# Reshaping a minibinder against a DUF4115 domain-containing protein

The starting design was a 73-residue minibinder that laid its first helix and part of its sheet against a DUF4115 domain-containing protein from a Planctomycetota bacterium.

Target sequence: MTPSLDPPIRAPSTVMEGGTLVVETAAGVKEVTIAIPGGGTRRVRVSNGRAEFLLPPGVRGGTPIFVGDGTKPVPFTTTVMVVGSP

Starting binder: SKKYILKFYYSKKKRIITIKLFDEGEDEPFMVQIIPGVSSKQVPLFVEAFTLLIEALYPDAEIKVIVIDLDNN

The predicted pose of the binder on its target:
């Protein structure tokens, strides 16, 4: 049995309030979609295997952020939890 | 047009939200996410954000959302 292939996207499990979420991608991924409660969705362009997204103001600790690629029929998704500064 | 069922299952006792995505009429989901460490107050945030993601990824589809509380009998 071969090991699992690397996922199309990788993101940290957490990101600080006011921070920048960095999403790393496999070759061929051109953009990612980021969804935030109350903030809608954003399409972020991938450059050199990375997509960077500055959290908007007001996204507080405890907020989940979902990131997906556009793979069809089954997109890959991952979850990032926002953590508050003390 | 394509129709999907997006189901959220929450266990307050286990603090786990399970997210399943189905083609309409199918018994087996084609996507499953299991996320631990989720409080009851966070559940609406998960429902909103993941639904937004799925709607963005499947813009031509109809998405039916169902939220299930696992701890009630």
């Amino acid at each position: 049995m071969t090991p699992s292939l690397d996922p199309p996207i990788r993101a940290p499990s957490t990101v600080m309030e006011g921070g920048t979420l960095v999403v790393e991608t496999a070759a061929g991924v051109k953009e990612v979609t980021i969804a935030i409660p109350g903030g809608g969705t954003r399409r972020v362009r991938v450059s050199n295997g990375r997509a960077e997204f500055l959290l908007p103001p007001g996204v507080r600790g405890g907020t989940p952020i979902f990131v997906g690629d556009g793979t069809k029929p089954v997109p890959f998704t991952t979850t990032v939890m926002v953590v508050g500064s003390p | 047009s394509k129709k999907y069922i997006l189901k959220f299952y929450y266990s307050k006792k286990k603090r786990i939200i399970t997210i399943k995505l189905f083609d309409e009429g199918e018994d087996e989901p084609f996507m499953v996410q299991i996320i631990p460490g989720v409080s009851s107050k966070q559940v609406p945030l998960f429902v909103e954000a993941f639904t937004l993601l799925i709607e963005a990824l499947y813009p031509d589809a109809e998405i039916k959302v169902i939220v299930i509380d696992l701890d009630n009998n």

Binder residues I19, I35, F46, A49, F50 and L53 gathered around the target's F66. To one side, the helix touched target P37 and P64, while to the other, the binder's M31, L57 and Y58 met target P75. Hydrogen bonds were scattered around this largely nonpolar contact.

All structures here were computed, and each change's effect on binding was a prediction, never a measurement. Every change was to the binder, and each round was compared with the working design, the best up to that point.

## Round 1: L57→F

L57, on the helix, rested against target P75. With phenylalanine there, predicted affinity stayed about level, and the change was not kept. The ring also reached target T33, G68 and G70, and its backbone hydrogen-bonded to K72. However, binder L53 lost target F66 and binder Y58 lost P75, which may have cancelled the benefit.

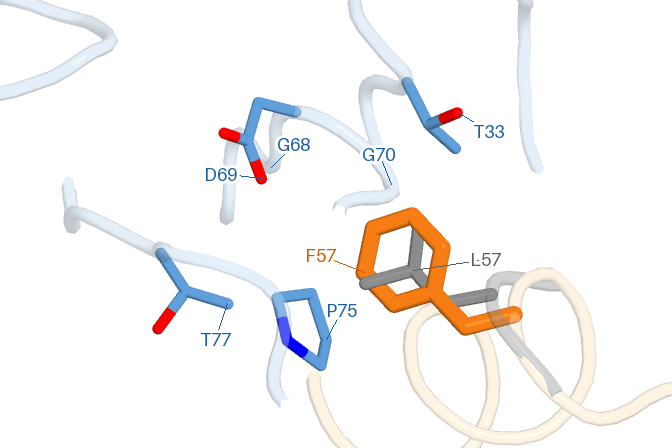
L57→F, with the old side chain gray, the new one orange, and target residues including T33, G68 and P75 blue. Each close-up shows one of several predicted models, with close polar atoms joined by dashes; the text counts only contacts that most of the models share.

## Round 2: E48→D + A49→F + L52→R

Along the helix, E48 touched target P37 and hydrogen-bonded to the G38 backbone, A49 met P37 and F66, and L52 lay on G40. The combination brought a large predicted loss, with no reliable binding pose. Crowding from a ring in alanine's place was one possibility, though the shorter acid or the new positive charge could also have contributed.

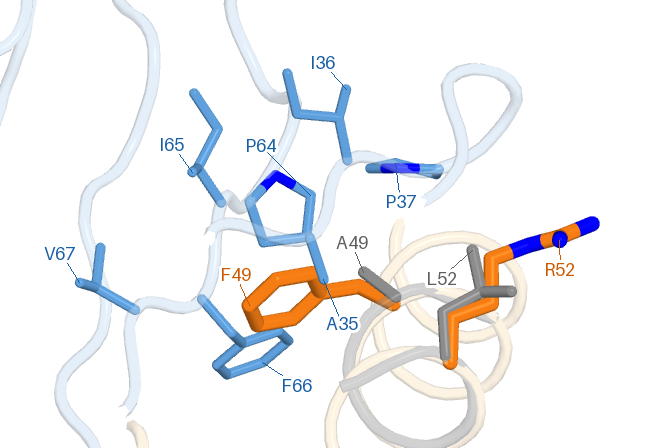
A49→F and L52→R overlaid on the earlier pose, near target A35, P37 and F66.

## Round 3: Q42→T

Q42, on the helix, hydrogen-bonded to the backbone of target G62. Predicted affinity fell sharply with threonine. It only grazed G62, probably because it was too short to replace glutamine's bond. A new backbone bond from binder L57 to target K72 did not compensate.

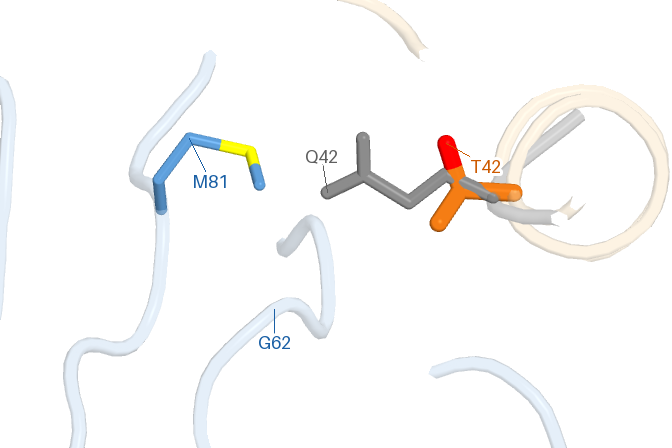
Q42→T beside target G62 and M81.

## Round 4: Q33→K

The binder's Q33, in its third strand, hydrogen-bonded to both the backbone and side chain of target T77. The lysine variant outperformed the start in silico and became the working design. K33 kept those bonds and also packed against T77, although binder I35 lost target T79. Lysine's long hydrocarbon stem plausibly supplied the extra packing while its tip stayed polar.

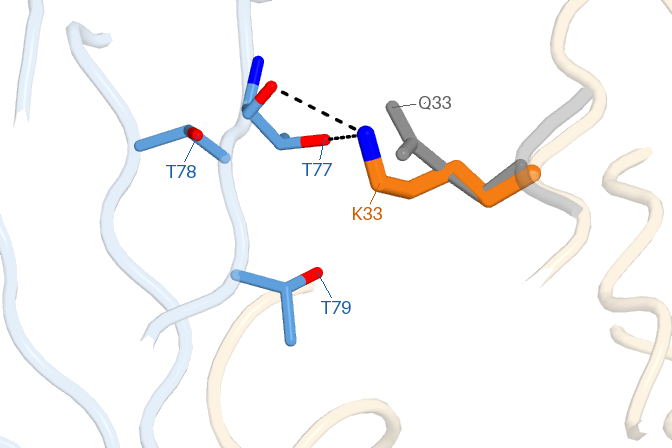
Q33→K beside target T77, T78 and T79.

## Round 5: E48→Q + L53→M + L57→F

E48 engaged target P37 and G38, while L53, mid-helix, spanned T33, A35, F66, V67 and T77. L57 touched P75 and made a backbone bond to K72. This variant was predicted to bind more weakly. Q48 dropped the G38 bond, M53 lost target T33 and V67, and binder Y58 left P75. Those losses may have outweighed the broader reach of F57.

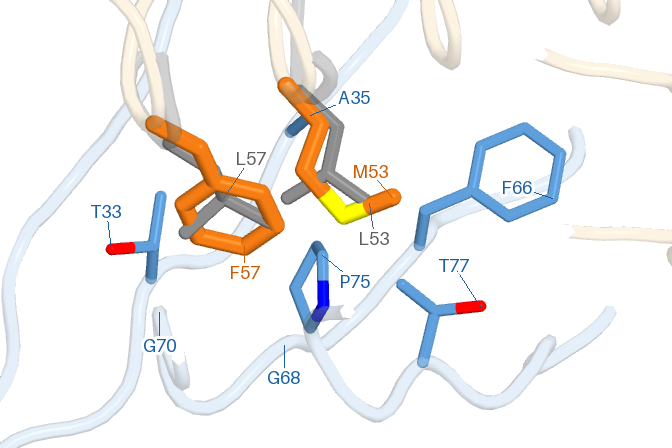
L53→M and L57→F among target T33, A35, F66 and P75.

## Round 6: F50→H

F50 packed from the helix onto target F66. Histidine produced a steep predicted loss. It still touched F66, so the likely problem was a polar ring in a hydrophobic cluster. Binder K33 also lost its bond to the side chain of target T77, despite added contacts with G68, G70 and P73 elsewhere.

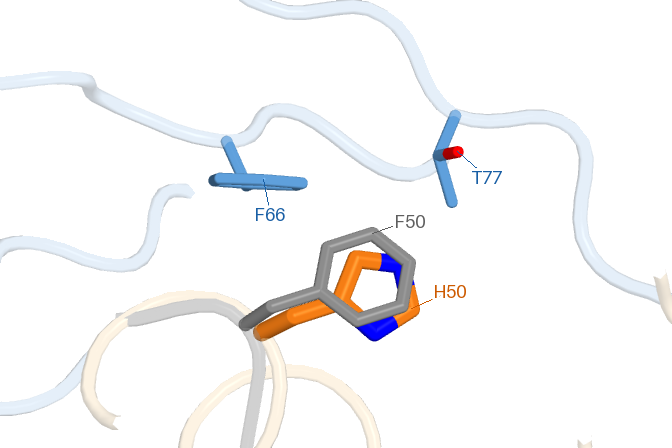
F50→H with target F66 and T77.

## Round 7: K14→D + K33→Q + L57→F

K14 sat in a loop without lasting target contact, K33 held target T77, and L57 met P75 and K72. Together the changes lowered predicted affinity. D14 stayed off the interface, Q33 kept only the side-chain bond to T77, and F57 spread toward target G68 but lost K72. Binder L53 left F66 and V67, and Y58 left P75. Undoing the helpful lysine probably contributed.

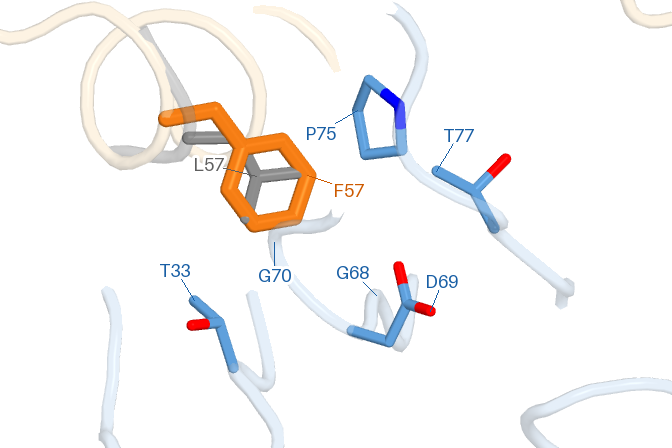
L57→F near target T33, G68, G70 and P75.

## Round 8: L53→K

L53 covered the target patch of T33, A35, F66, V67 and T77. Lysine underperformed badly in silico, leaving no dependable pose. Burying a charge on this mostly nonpolar surface would mean stripping away its water with little in return, which likely explained the result.

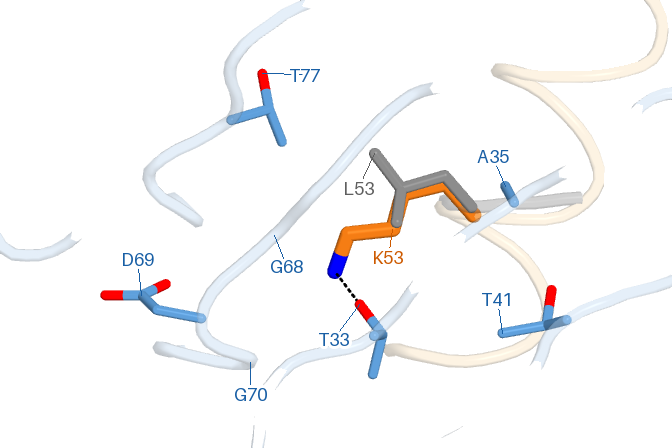
L53→K near target T33, A35 and T77.

## Round 9: M31→I + Y58→F + A61→G

M31, in the third strand, and Y58, in the loop after the helix, both touched target P75. Y58 also hydrogen-bonded to the P73 backbone, while A61, in a loop, had no regular target contact. Predicted affinity rose, and all three changes entered the working design.

I31 and F58 still met P75, G61 stayed off the interface, and the P73 bond disappeared. The contacts did not explain the gain. Isoleucine's preference for strands or glycine's freedom in a loop might have helped, but no change was tested alone.

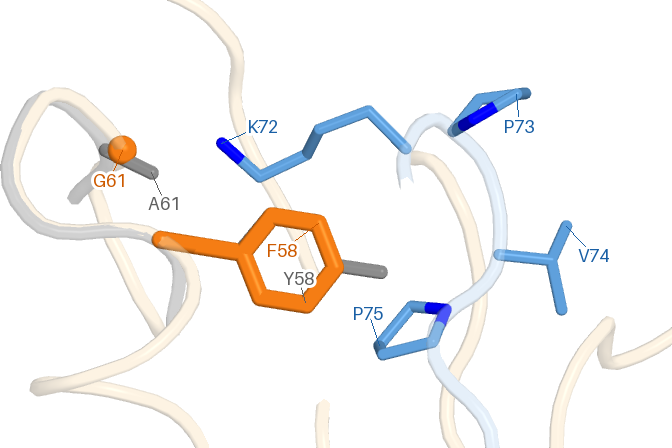
Y58→F and A61→G with target K72, P73, V74 and P75.

## Round 10: F46→Y + F50→M + L57→Y

On the helix, F46 touched target P64, F66 and M81, F50 touched F66, and L57 touched P75. The result was a predicted loss. Y46 and M50 kept their partners, and Y57 added hydrogen bonds to target T33 and the backbone from G68 to G70. Yet binder L53 traded F66 and V67 for G68, suggesting that gains at the edge came at the center's expense.

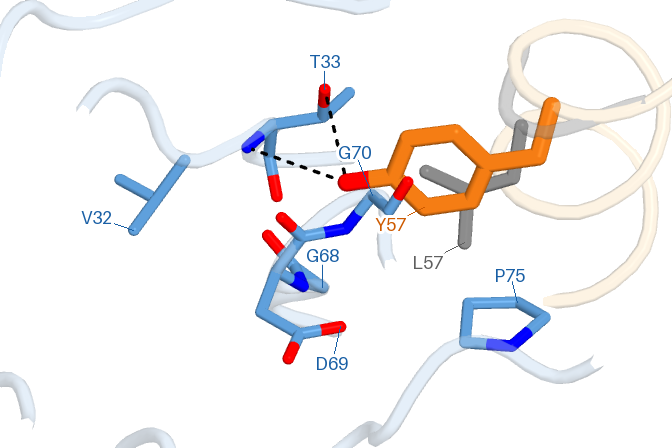
L57→Y beside target T33, G68, D69, G70 and P75.

## Round 11: L45→M + F46→Y + L57→F

L45 lay on target P37 and P64, with F46 on P64, F66 and M81, and L57 on P75. This set underperformed the working design in silico. M45 added target T63 and F57 again reached farther, but Y46 lost M81. Binder I19 and L53 both left F66, and L53 also left V67, so poorer central packing was a plausible cause.

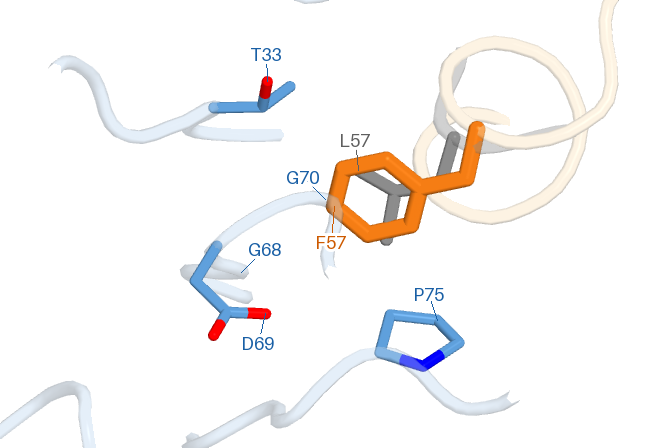
L57→F against target T33, G68, D69, G70 and P75.

## Round 12: L52→F

L52 lay over target G40. Phenylalanine left predicted binding essentially unchanged and was not carried forward. It covered the same glycine, while binder A49 picked up target I36. The position seemed to have room for a ring but little more for it to grip.

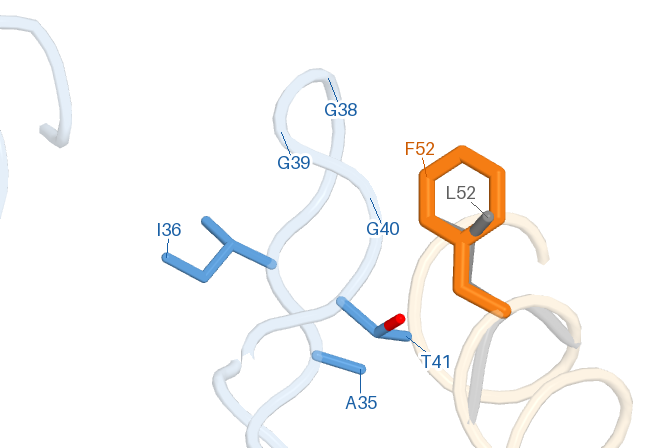
L52→F near target I36, G39, G40 and T41.

## Round 13: F46→W + A49→E + L53→N

F46, A49 and L53 all touched target F66 from successive helical turns. Predicted affinity plunged, and no convincing pose emerged. Extra bulk, a charge and a polar amide arrived together in the hydrophobic center, and any of them could have disrupted it.

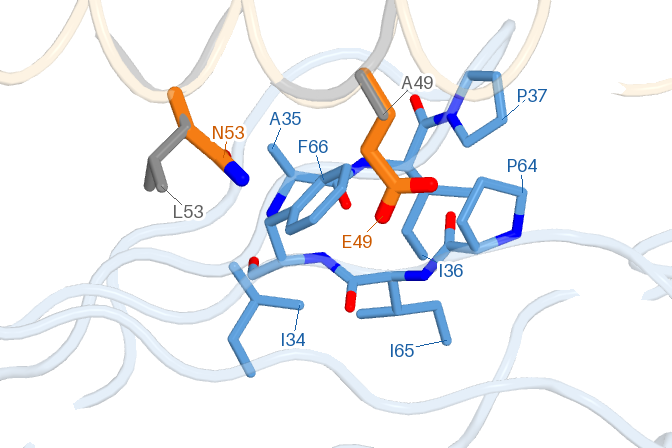
L53→N and A49→E superimposed on the earlier pose, near target A35, P37 and F66.

## Round 14: A49→L + L52→V + F58→L

A49 sat against target P37 and F66, L52 against G40, and F58 against P75. The variant was predicted to bind far more weakly and had no trustworthy pose. Every replacement was nonpolar, pointing to shape as the trouble. Leucine may have overfilled position 49, though the smaller side chains at 52 and 58 could also have mattered.

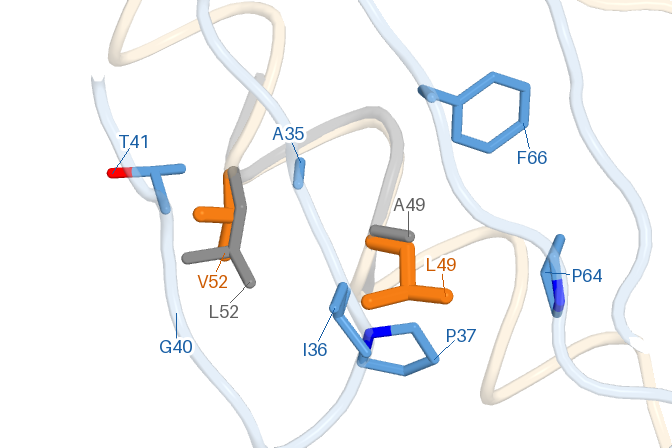
A49→L and L52→V placed on the earlier pose, near target P37, G40 and F66.

## Round 15: I31→L + K33→Q + L57→F

I31 and L57 both met target P75, and K33 hydrogen-bonded to T77. A large predicted loss followed. L31 and Q33 preserved those contacts and F57 made extra ones, but binder L53 again came off target F66 and V67. That may have hurt, although the contacts did not account for so large a drop.

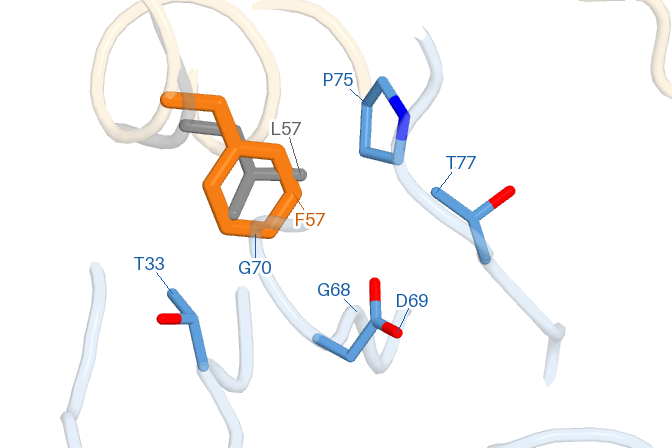
L57→F among target T33, G68, G70, P75 and T77.

## Round 16: Q42→Y + F46→L + L53→Q

Q42 bonded to target G62, F46 covered P64, F66 and M81, and L53 spanned the patch from A35 to T77. The variant fell far behind in silico, with no credible pose. Replacing the bonding glutamine, removing a ring and making position 53 polar were all possible causes.

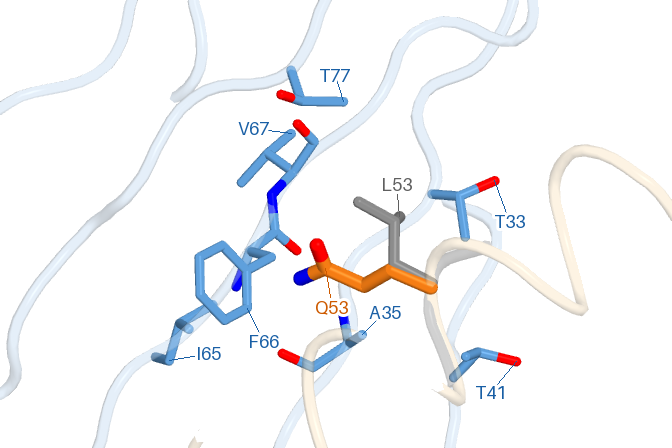
L53→Q mapped onto the earlier pose, near target T33, A35, F66 and V67.

## Round 17: A49→Y

A49 offered just a methyl group to target P37 and F66. With tyrosine, predicted affinity dropped steeply. The ring added target T63 and P64, but binder I19 and I35 lost F66, and L45 lost P37. It probably wedged the surfaces apart, consistent with the earlier losses whenever a combination enlarged this residue.

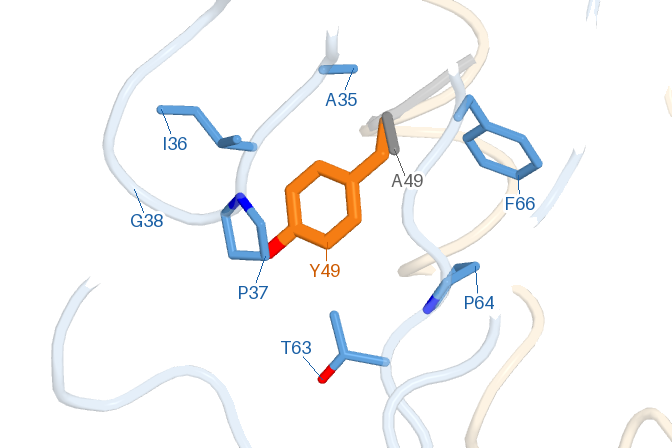
A49→Y among target P37, T63, P64 and F66.

## The final design

The best design came from round 9 and carried M31→I + Q33→K + Y58→F + A61→G. It was predicted to bind much more tightly than the start, with a confidently modelled interface.

Final binder: SKKYILKFYYSKKKRIITIKLFDEGEDEPFIVKIIPGVSSKQVPLFVEAFTLLIEALFPDGEIKVIVIDLDNN

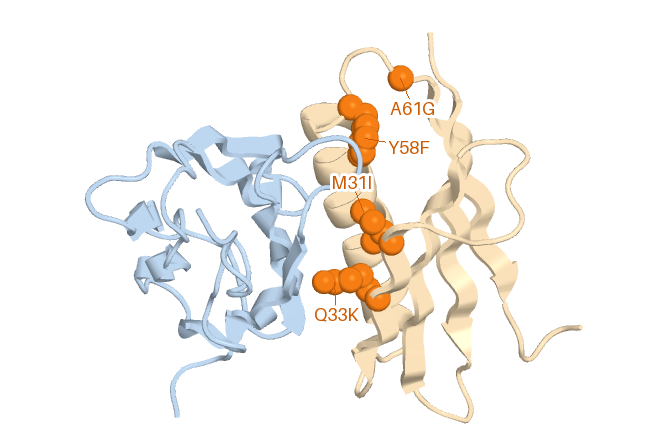
The final complex, with the target pale blue, the binder pale orange and the changed side chains as orange spheres.

## What this target wants

The predictions favor a close-fitting nonpolar cluster around target F66. On the binder, that means small alanine at 49, phenylalanine at 50 and leucine at 53, supported by I19, I35 and F46. The evidence for F46 is weaker because it was only changed in combinations.

Around that center, they favor glutamine at binder position 42 to reach target G62, lysine at 33 against target T77, and nonpolar I31, L57 and F58 on target P75. Binder position 52 tolerates leucine or phenylalanine.

They argue against bulk at 49, polar or charged side chains at 50 and 53, and shortening 42. A ring at 57 added contacts without ever delivering a predicted gain, and usually coincided with binder L53 leaving target F66. Preserving the central fit appears to matter more than touching more of the target.